Interviewer: The target is fibroblast growth factor: MTERDFTAFALLSSTTDNRDTKHNSLIKLHCRNGGFHLRILPSGTVDASRQDNDINTLLKVKAVKAGVVAIRGHETGLYLAMDKCGRLYGTAVLNEECFFIEKMEENHYNTYRSQRYQDNGDWFVGIRKNGRTKDGSRTHKGQNAVYFLPIPVDGSVQ

The starting minibinder is: SLPKQLHQATRNLKVAVVKNPGKHEEIVDQLLRLVEIARKFLKSLFKTAKEKGVEISPEEKRRLEIAVKNAEDTYRELKNQ

In silico complex, binder last:
Amino acid sequence: MTERDFTAFALLSSTTDNRDTKHNSLIKLHCRNGGFHLRILPSGTVDASRQDNDINTLLKVKAVKAGVVAIRGHETGLYLAMDKCGRLYGTAVLNEECFFIEKMEENHYNTYRSQRYQDNGDWFVGIRKNGRTKDGSRTHKGQNAVYFLPIPVDGSVQ
Amino acid sequence: SLPKQLHQATRNLKVAVVKNPGKHEEIVDQLLRLVEIARKFLKSLFKTAKEKGVEISPEEKRRLEIAVKNAEDTYRELKNQ
């Protein structure tokens, strides 16, 4: 077996395992900035955590329509929302502030921007380097803060 | 398509690093091998096209070059973790 055949096999094996991210399973949203995972606390506070076993970083993403999602904290049922000032919060009531345009960018991360406030500009979900959220009005494409990698999680663990 | 496959393979390895921190070095080595294959393939493709006088679509060339660049950037990102 040549070096080309071995490495072509590795490439093919990687592409056949592309089912590791599913919207019906539990995920974490891993931010490129500092390796934080987006967290929705029972209080409705949205922040970030690096703790592997933090149950408030467990999320479900639900398609609302093509390219638009709602993001729900698994433990509390709170939806991620962005208010008219660009601040992230969690809410029990699904509403238009909970709808985000999800895009996979050329760098293989996802971005999430407010559908409700798209006339104000591109207001992204963002995590700062210190783990605090970034106001959507201060975000732009190109910042590490706005890039998220959905990480599948085994849902059998409590 | 090959650019799409390369993008998907790169993304899968990023996810694997996050899911398997104990295998970080192994996965980074796999990504390096993927980058090396992709570079060799790109070089061979252009050599063969030149030898046969065949013009490669500028759009396909660009997409493949971007996919290779992104794999390289991902390797550097993960190696420095």

Designer: All the structures and binding outcomes here are computed predictions, not measurements.

Interviewer: The first round makes Leu2→Phe/Ile37→Ala in the binder. What happens?

Designer: Leu2, in helix 1, has no steady partner, and Ile37, in helix 2, grazes target Ala8. The pair ranks far better and becomes the template, the design that further edits build on. Phe2 and binder Leu6 now rest on target Phe6, and Ala37 on target Met1 and Phe9. This hydrophobic patch probably fits more closely, though either edit could be responsible.

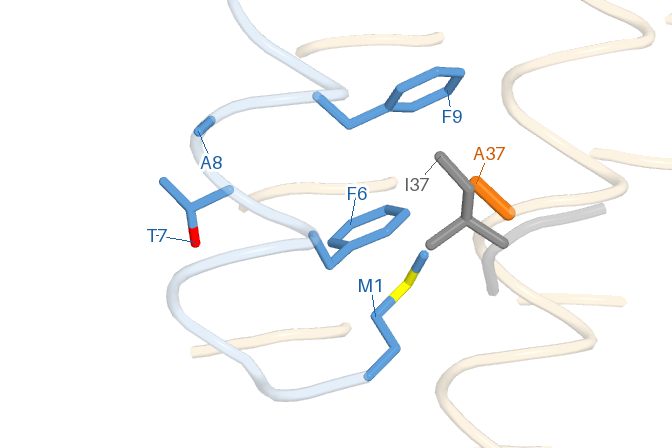
Ile37→Ala, with the old side chain gray, the new one orange, and target residues including Met1, Phe6 and Phe9 blue. Throughout, dashed lines are the polar contacts of just the one model drawn; the text counts only contacts that most of the models share.

Interviewer: What about Val18→Ile in helix 1?

Designer: Val18 lies against target His30 and Ile151. The edit ranks worse, so valine stays. Isoleucine keeps both partners, but binder His7 loses target Met104, and binder Lys14 loses target Leu149. The added bulk may nudge the helix.

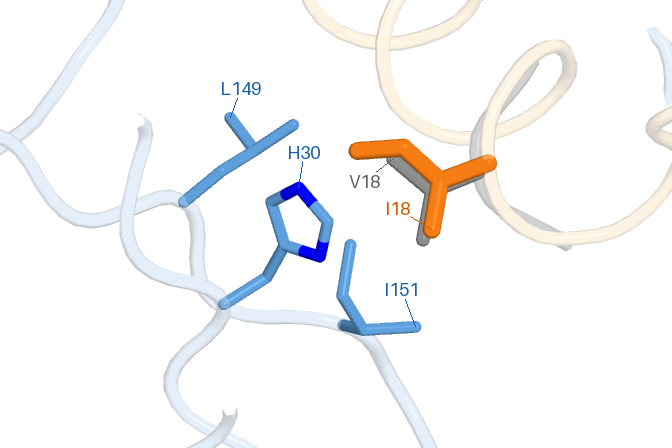
Val18→Ile beside target His30, Leu149 and Ile151.

Interviewer: And Leu6→Pro/Glu77→Gly?

Designer: Leu6 covers target Phe6, while Glu77, in helix 3, forms a salt bridge with target Arg32 and a hydrogen bond with target Tyr109. This is computed to be highly unfavorable and is dropped. The binder cannot be placed reliably. Proline and glycine both tend to destabilize helices, which may be why.

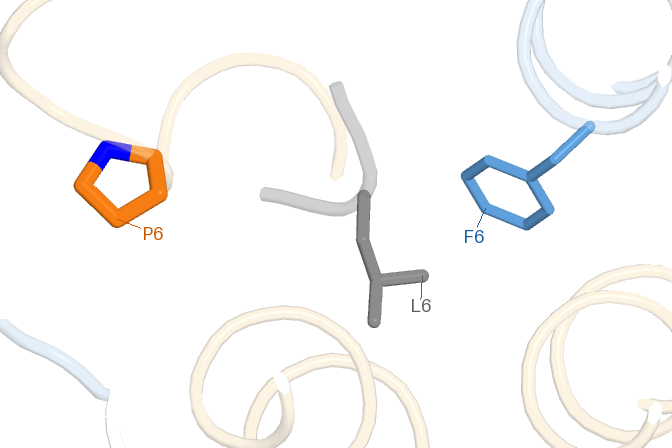
Leu6→Pro near target Phe6, with the variant overlaid on the template's pose.

Interviewer: How does Phe2→Met/Ala37→Trp fare?

Designer: Phe2 meets target Phe6, and Ala37 meets target Met1 and Phe9. The variant ranks far worse, leaving the template in place. No dependable pose emerges, so crowding by the large tryptophan is only a guess.

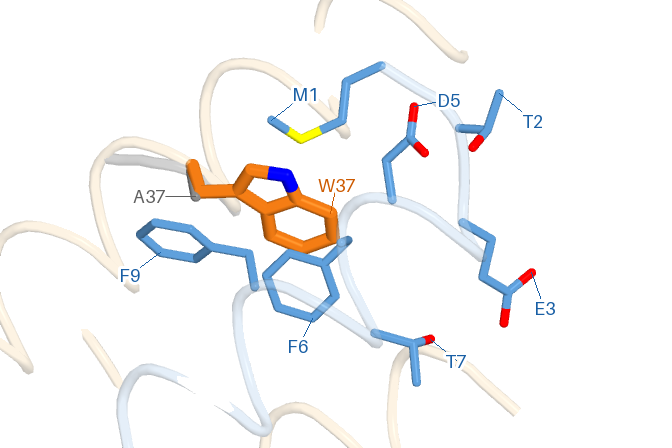
Ala37→Trp among target residues including Met1, Phe6 and Phe9.

Interviewer: What does Leu6→Arg do?

Designer: It replaces the helix 1 leucine on target Phe6. The result ranks far worse, and leucine stays. The binder shifts, with Arg6 lying against target Met104, Glu106 and His108 and hydrogen-bonding to nearby backbone. A charge probably suits the aromatic patch poorly.

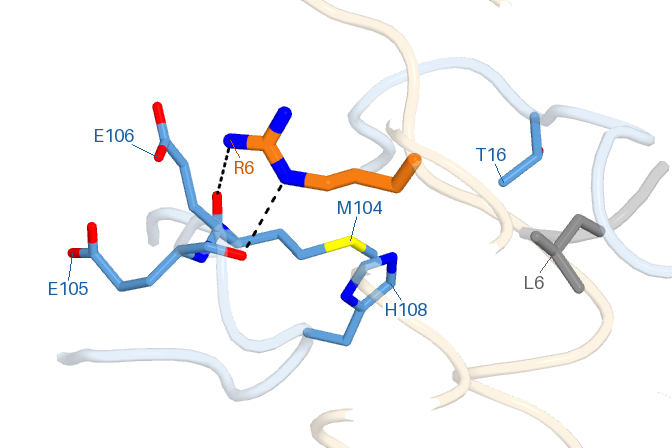
Leu6→Arg near target Met104, Glu106 and His108, with the old binder overlaid on the new pose.

Interviewer: And Ile66→Lys in helix 3?

Designer: Ile66 only brushes Glu106, in a target loop. The edit is computed to be favorable and joins the template. Lys66 forms a salt bridge with that glutamate, so complementary charge is the likely benefit.

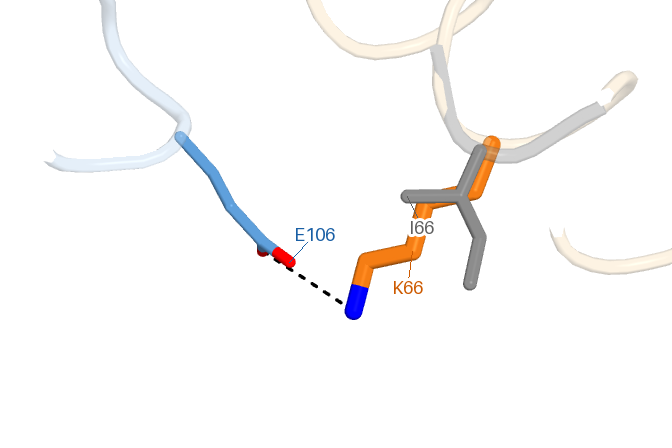
Ile66→Lys beside target Glu106.

Interviewer: What comes of Lys14→Ile/Ala71→Leu?

Designer: Lys14, in helix 1, hydrogen-bonds to the target's Asn107 backbone and lies along its His108, Tyr109 and Leu149. Ala71, in helix 3, skims target His108. The pair ranks far worse and is set aside. Ile14 loses Asn107 and Tyr109, and Leu71 finds no steady partner. Either the branched isoleucine or the bulk at 71 could be the cost.

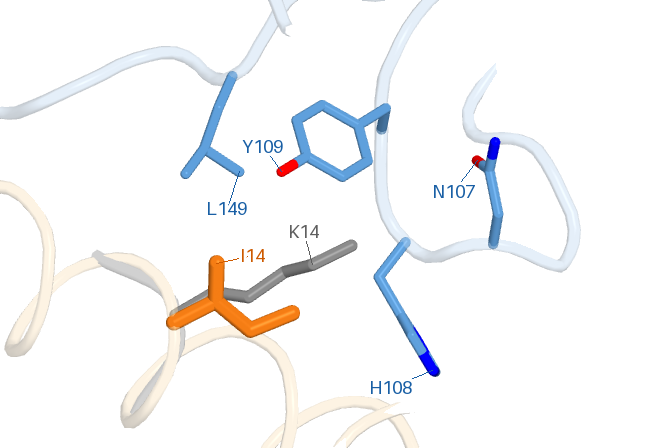
Lys14→Ile with target Asn107, His108, Tyr109 and Leu149.

Interviewer: How about Val15→Ala/Ala37→Leu?

Designer: Val15, in helix 1, sits on target strand residues Leu149 and Ile151, and Ala37 now touches target Phe6 and Phe9. This round is computed to be strongly unfavorable, so the template holds. Leu37 keeps both phenylalanines and adds target Met1, but Ala15 hardly reaches its partners. Lost hydrophobic packing is plausible, though Leu37 may contribute.

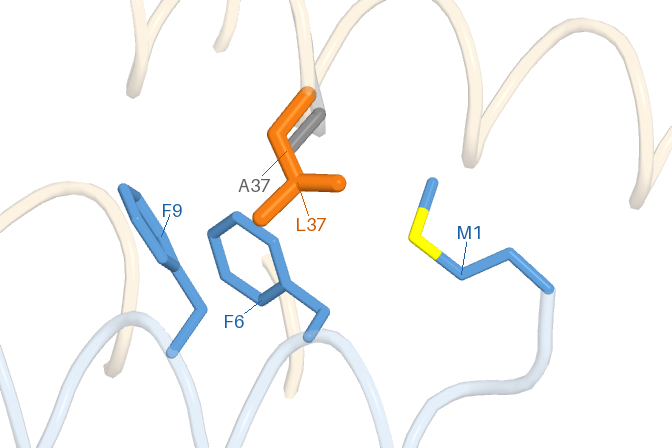
Ala37→Leu with target Met1, Phe6 and Phe9.

Interviewer: And Lys14→Leu/Glu77→Val?

Designer: Lys14 bonds to the target's Asn107 backbone, and Glu77 to its Arg32 and Tyr109. The variant ranks about level and is not adopted. Those bonds disappear, with Val77 just grazing Arg32, while Leu14 still covers target His108, Tyr109 and Leu149. The polar links may be dispensable, or the edits may offset each other.

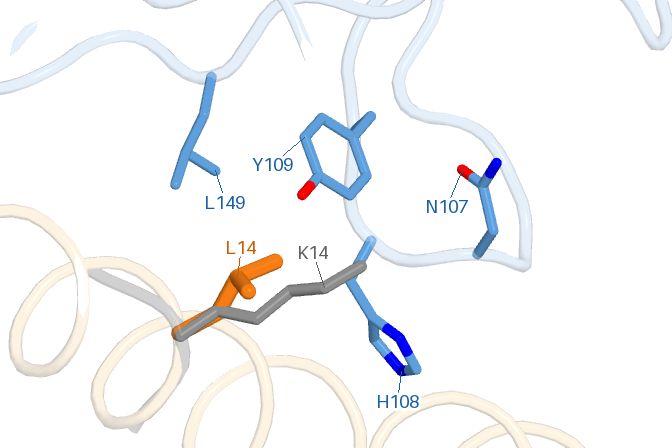
Lys14→Leu with target Asn107, His108, Tyr109 and Leu149.

Interviewer: What about Asn12→Met/Phe41→Tyr?

Designer: Asn12, in helix 1, touches target Asn18, and Phe41, in helix 2, touches target Met1, Thr2, Glu3 and Phe6. The pair is computed to be roughly neutral, and neither is kept. Met12 adds target Ser14, and Tyr41 retains the same partners, suggesting that either ring serves.

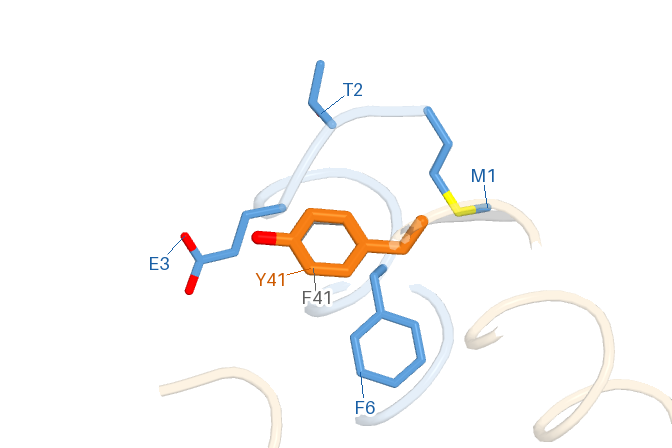
Phe41→Tyr with target Met1, Thr2, Glu3 and Phe6.

Interviewer: Where does Leu13→Gly/Lys66→Ala land?

Designer: Leu13 rests on target Ser14, and Lys66 pairs with target Glu106. The variant ranks far worse and is discarded. Its placement is uncertain, but glycine may loosen helix 1, and alanine cannot form the salt bridge.

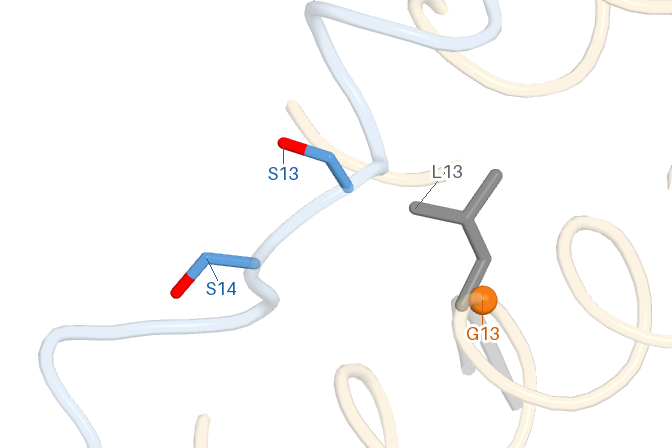
Leu13→Gly near target Ser13 and Ser14.

Interviewer: And Val18→Leu?

Designer: Val18 still sits against target His30 and Ile151. Leucine is computed to be unfavorable, so valine remains. The partners are unchanged, while binder Leu13 loses target Ser14. The site may prefer a compact residue, but the contacts give no clear explanation.

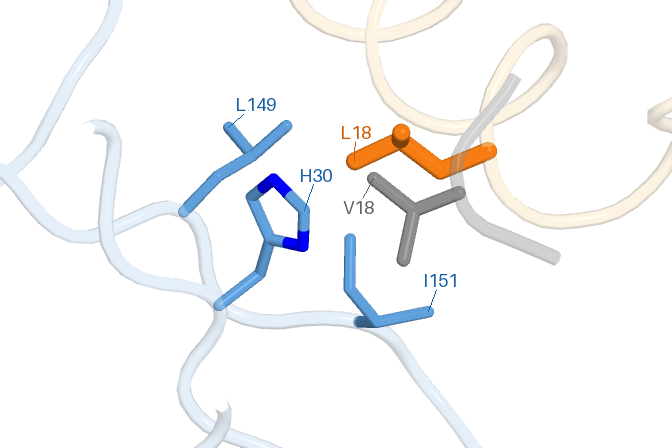
Val18→Leu beside target His30, Leu149 and Ile151.

Interviewer: What happens with Thr10→Val/Lys14→Met?

Designer: Thr10, in helix 1, touches target His108. Lys14 spans target His108, Tyr109 and Leu149 and bonds to the Asn107 backbone. The pair ranks better and becomes the template. Both keep their packing, the backbone bond goes, and binder Arg11 gains contact with His108. Nonpolar side chains may be easier to bury here, though neither edit is isolated.

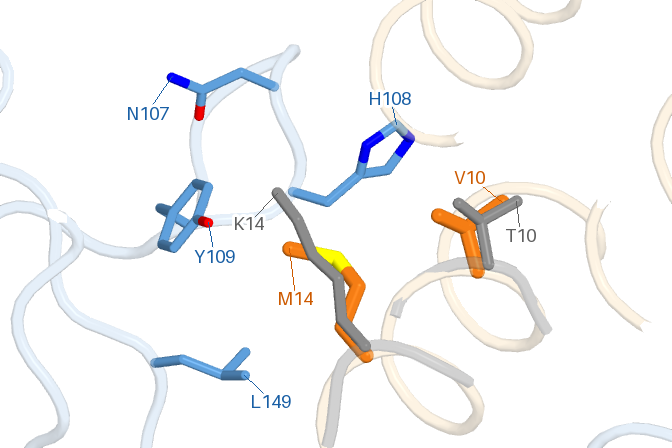
Thr10→Val/Lys14→Met with target Asn107, His108, Tyr109 and Leu149.

Interviewer: How does Lys66→Glu/Ala71→Ile compare?

Designer: Lys66 bridges to target Glu106, and Ala71 lightly touches target His108. This is computed to be very unfavorable and is dropped. Glu66 has no steady partner, Ile71 still only skims His108, and binder Thr74 loses its hydrogen bond to that histidine. Charge repulsion, crowding or both could be responsible.

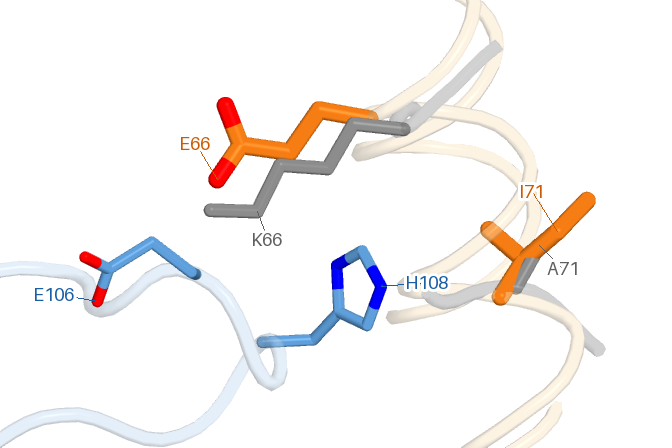
Lys66→Glu/Ala71→Ile with target Glu106 and His108.

Interviewer: And Met14→Leu?

Designer: Met14 lies across target His108, Tyr109 and Leu149. Leucine ranks worse, so methionine stays. Leu14 misses His108, and binder Glu77 loses its hydrogen bond to Tyr109. Methionine's longer, flexible chain probably follows this surface better.

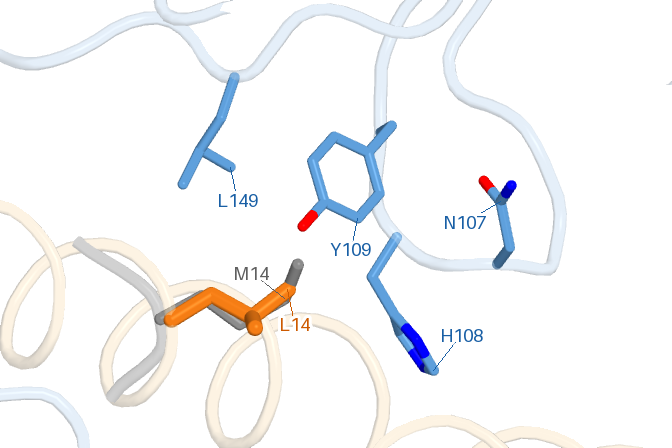
Met14→Leu with target Asn107, His108, Tyr109 and Leu149.

Interviewer: What about Phe2→Ile/Thr74→Arg?

Designer: In this template Phe2 has no steady contact, and Thr74, in helix 3, hydrogen-bonds to target His108. The ranking is about the same, and the template stands. Ile2 reaches target Glu3 and Phe6. Arg74 bonds to the target's His108 and Asn107 backbone but approaches its Arg32, so repulsion may cancel the gains.

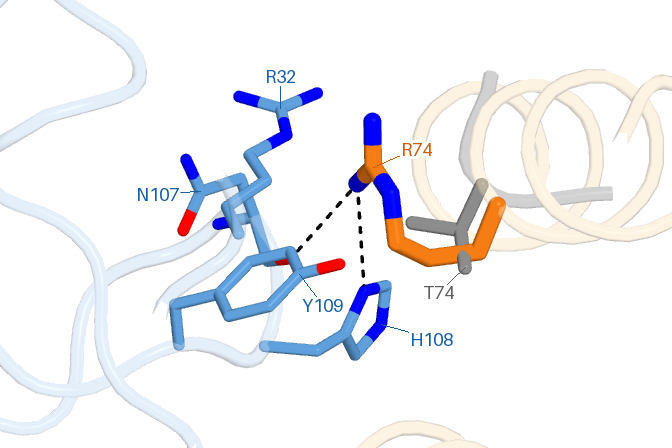
Thr74→Arg with target Arg32, Asn107, His108 and Tyr109.

Interviewer: And Phe2→Val/Ala71→Tyr?

Designer: Phe2 lacks a steady partner, and Ala71 just reaches target His108. The pair ranks far worse and is not kept. Val2 gains nothing. Tyr71 settles against His108, while binder Arg11 loses its packing there and binder Thr74 its hydrogen bond, suggesting that the ring displaces them.

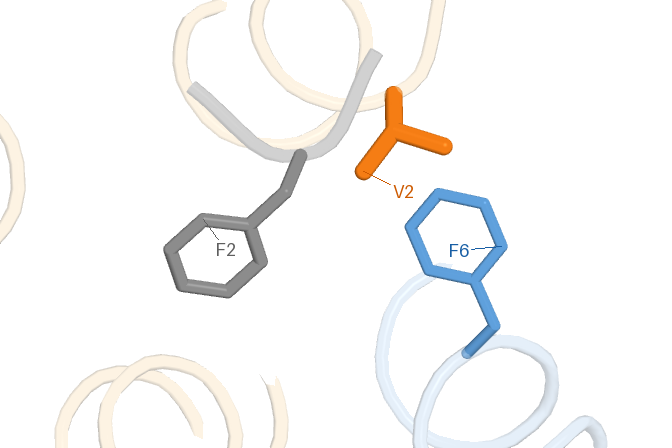
Phe2→Val near target Phe6.

Interviewer: How does Val18→Ile/Ala37→Val do?

Designer: Val18 touches target His30 and Ile151, while Ala37 now has no lasting contact. The pair is computed to be about neutral, leaving the template unchanged. Ile18 keeps its partners, and Val37 reaches target Met1 and Phe9. That may offset isoleucine's earlier cost, though the template also differs.

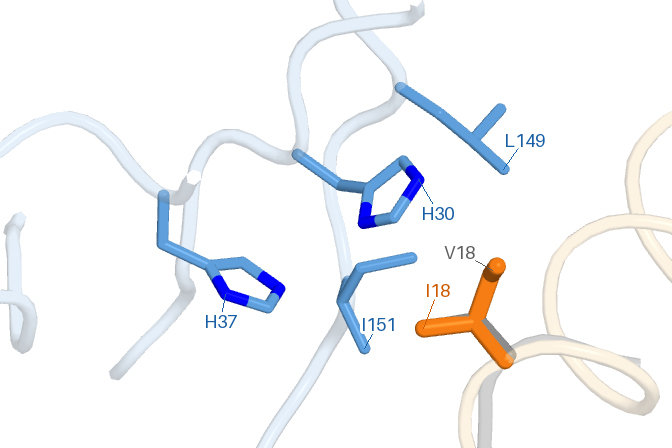
Val18→Ile with target His30, His37, Leu149 and Ile151.

Interviewer: Which design ranks best overall?

Designer: The one carrying Leu2→Phe/Thr10→Val/Lys14→Met/Ile37→Ala/Ile66→Lys. It ranks far better than the start and has a confidently predicted interface: SFPKQLHQAVRNLMVAVVKNPGKHEEIVDQLLRLVEAARKFLKSLFKTAKEKGVEISPEEKRRLEKAVKNAEDTYRELKNQ

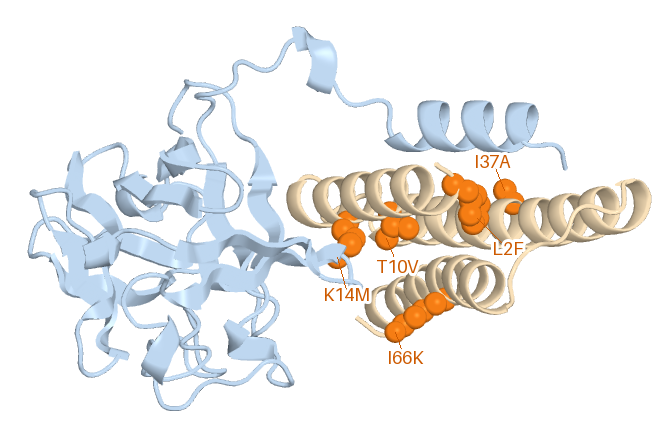
The final complex, with the target pale blue, the binder pale orange and side chains that differ from the start as orange spheres.

Interviewer: What does this target want from a binder?

Designer: The predictions favor a largely nonpolar face on helix 1. Val10 and a flexible Met14 cover target His108, with Met14 extending to target Tyr109 and Leu149. Compact valines at 15 and 18 meet target Leu149, Ile151 and His30, while binder Arg11 hydrogen-bonds to target Asn110 and the His108 backbone.

Around target Phe6 and Phe9, they favor hydrophobic binder residues: leucine at 6, an aromatic ring at 41 and probably something small at 37. On helix 3, they favor a positive charge at 66, facing target Glu106. Binder Thr74 and Glu77 add polar links to target His108, Arg32 and Tyr109, although each is replaced in a pair that ranks level.

They disfavor arginine at 6 and leucine at 18. With less certainty, because the edits come in pairs, they also disfavor bulk at 71, tryptophan at 37, alanine at 15, a negative charge at 66, and proline or glycine within the helices.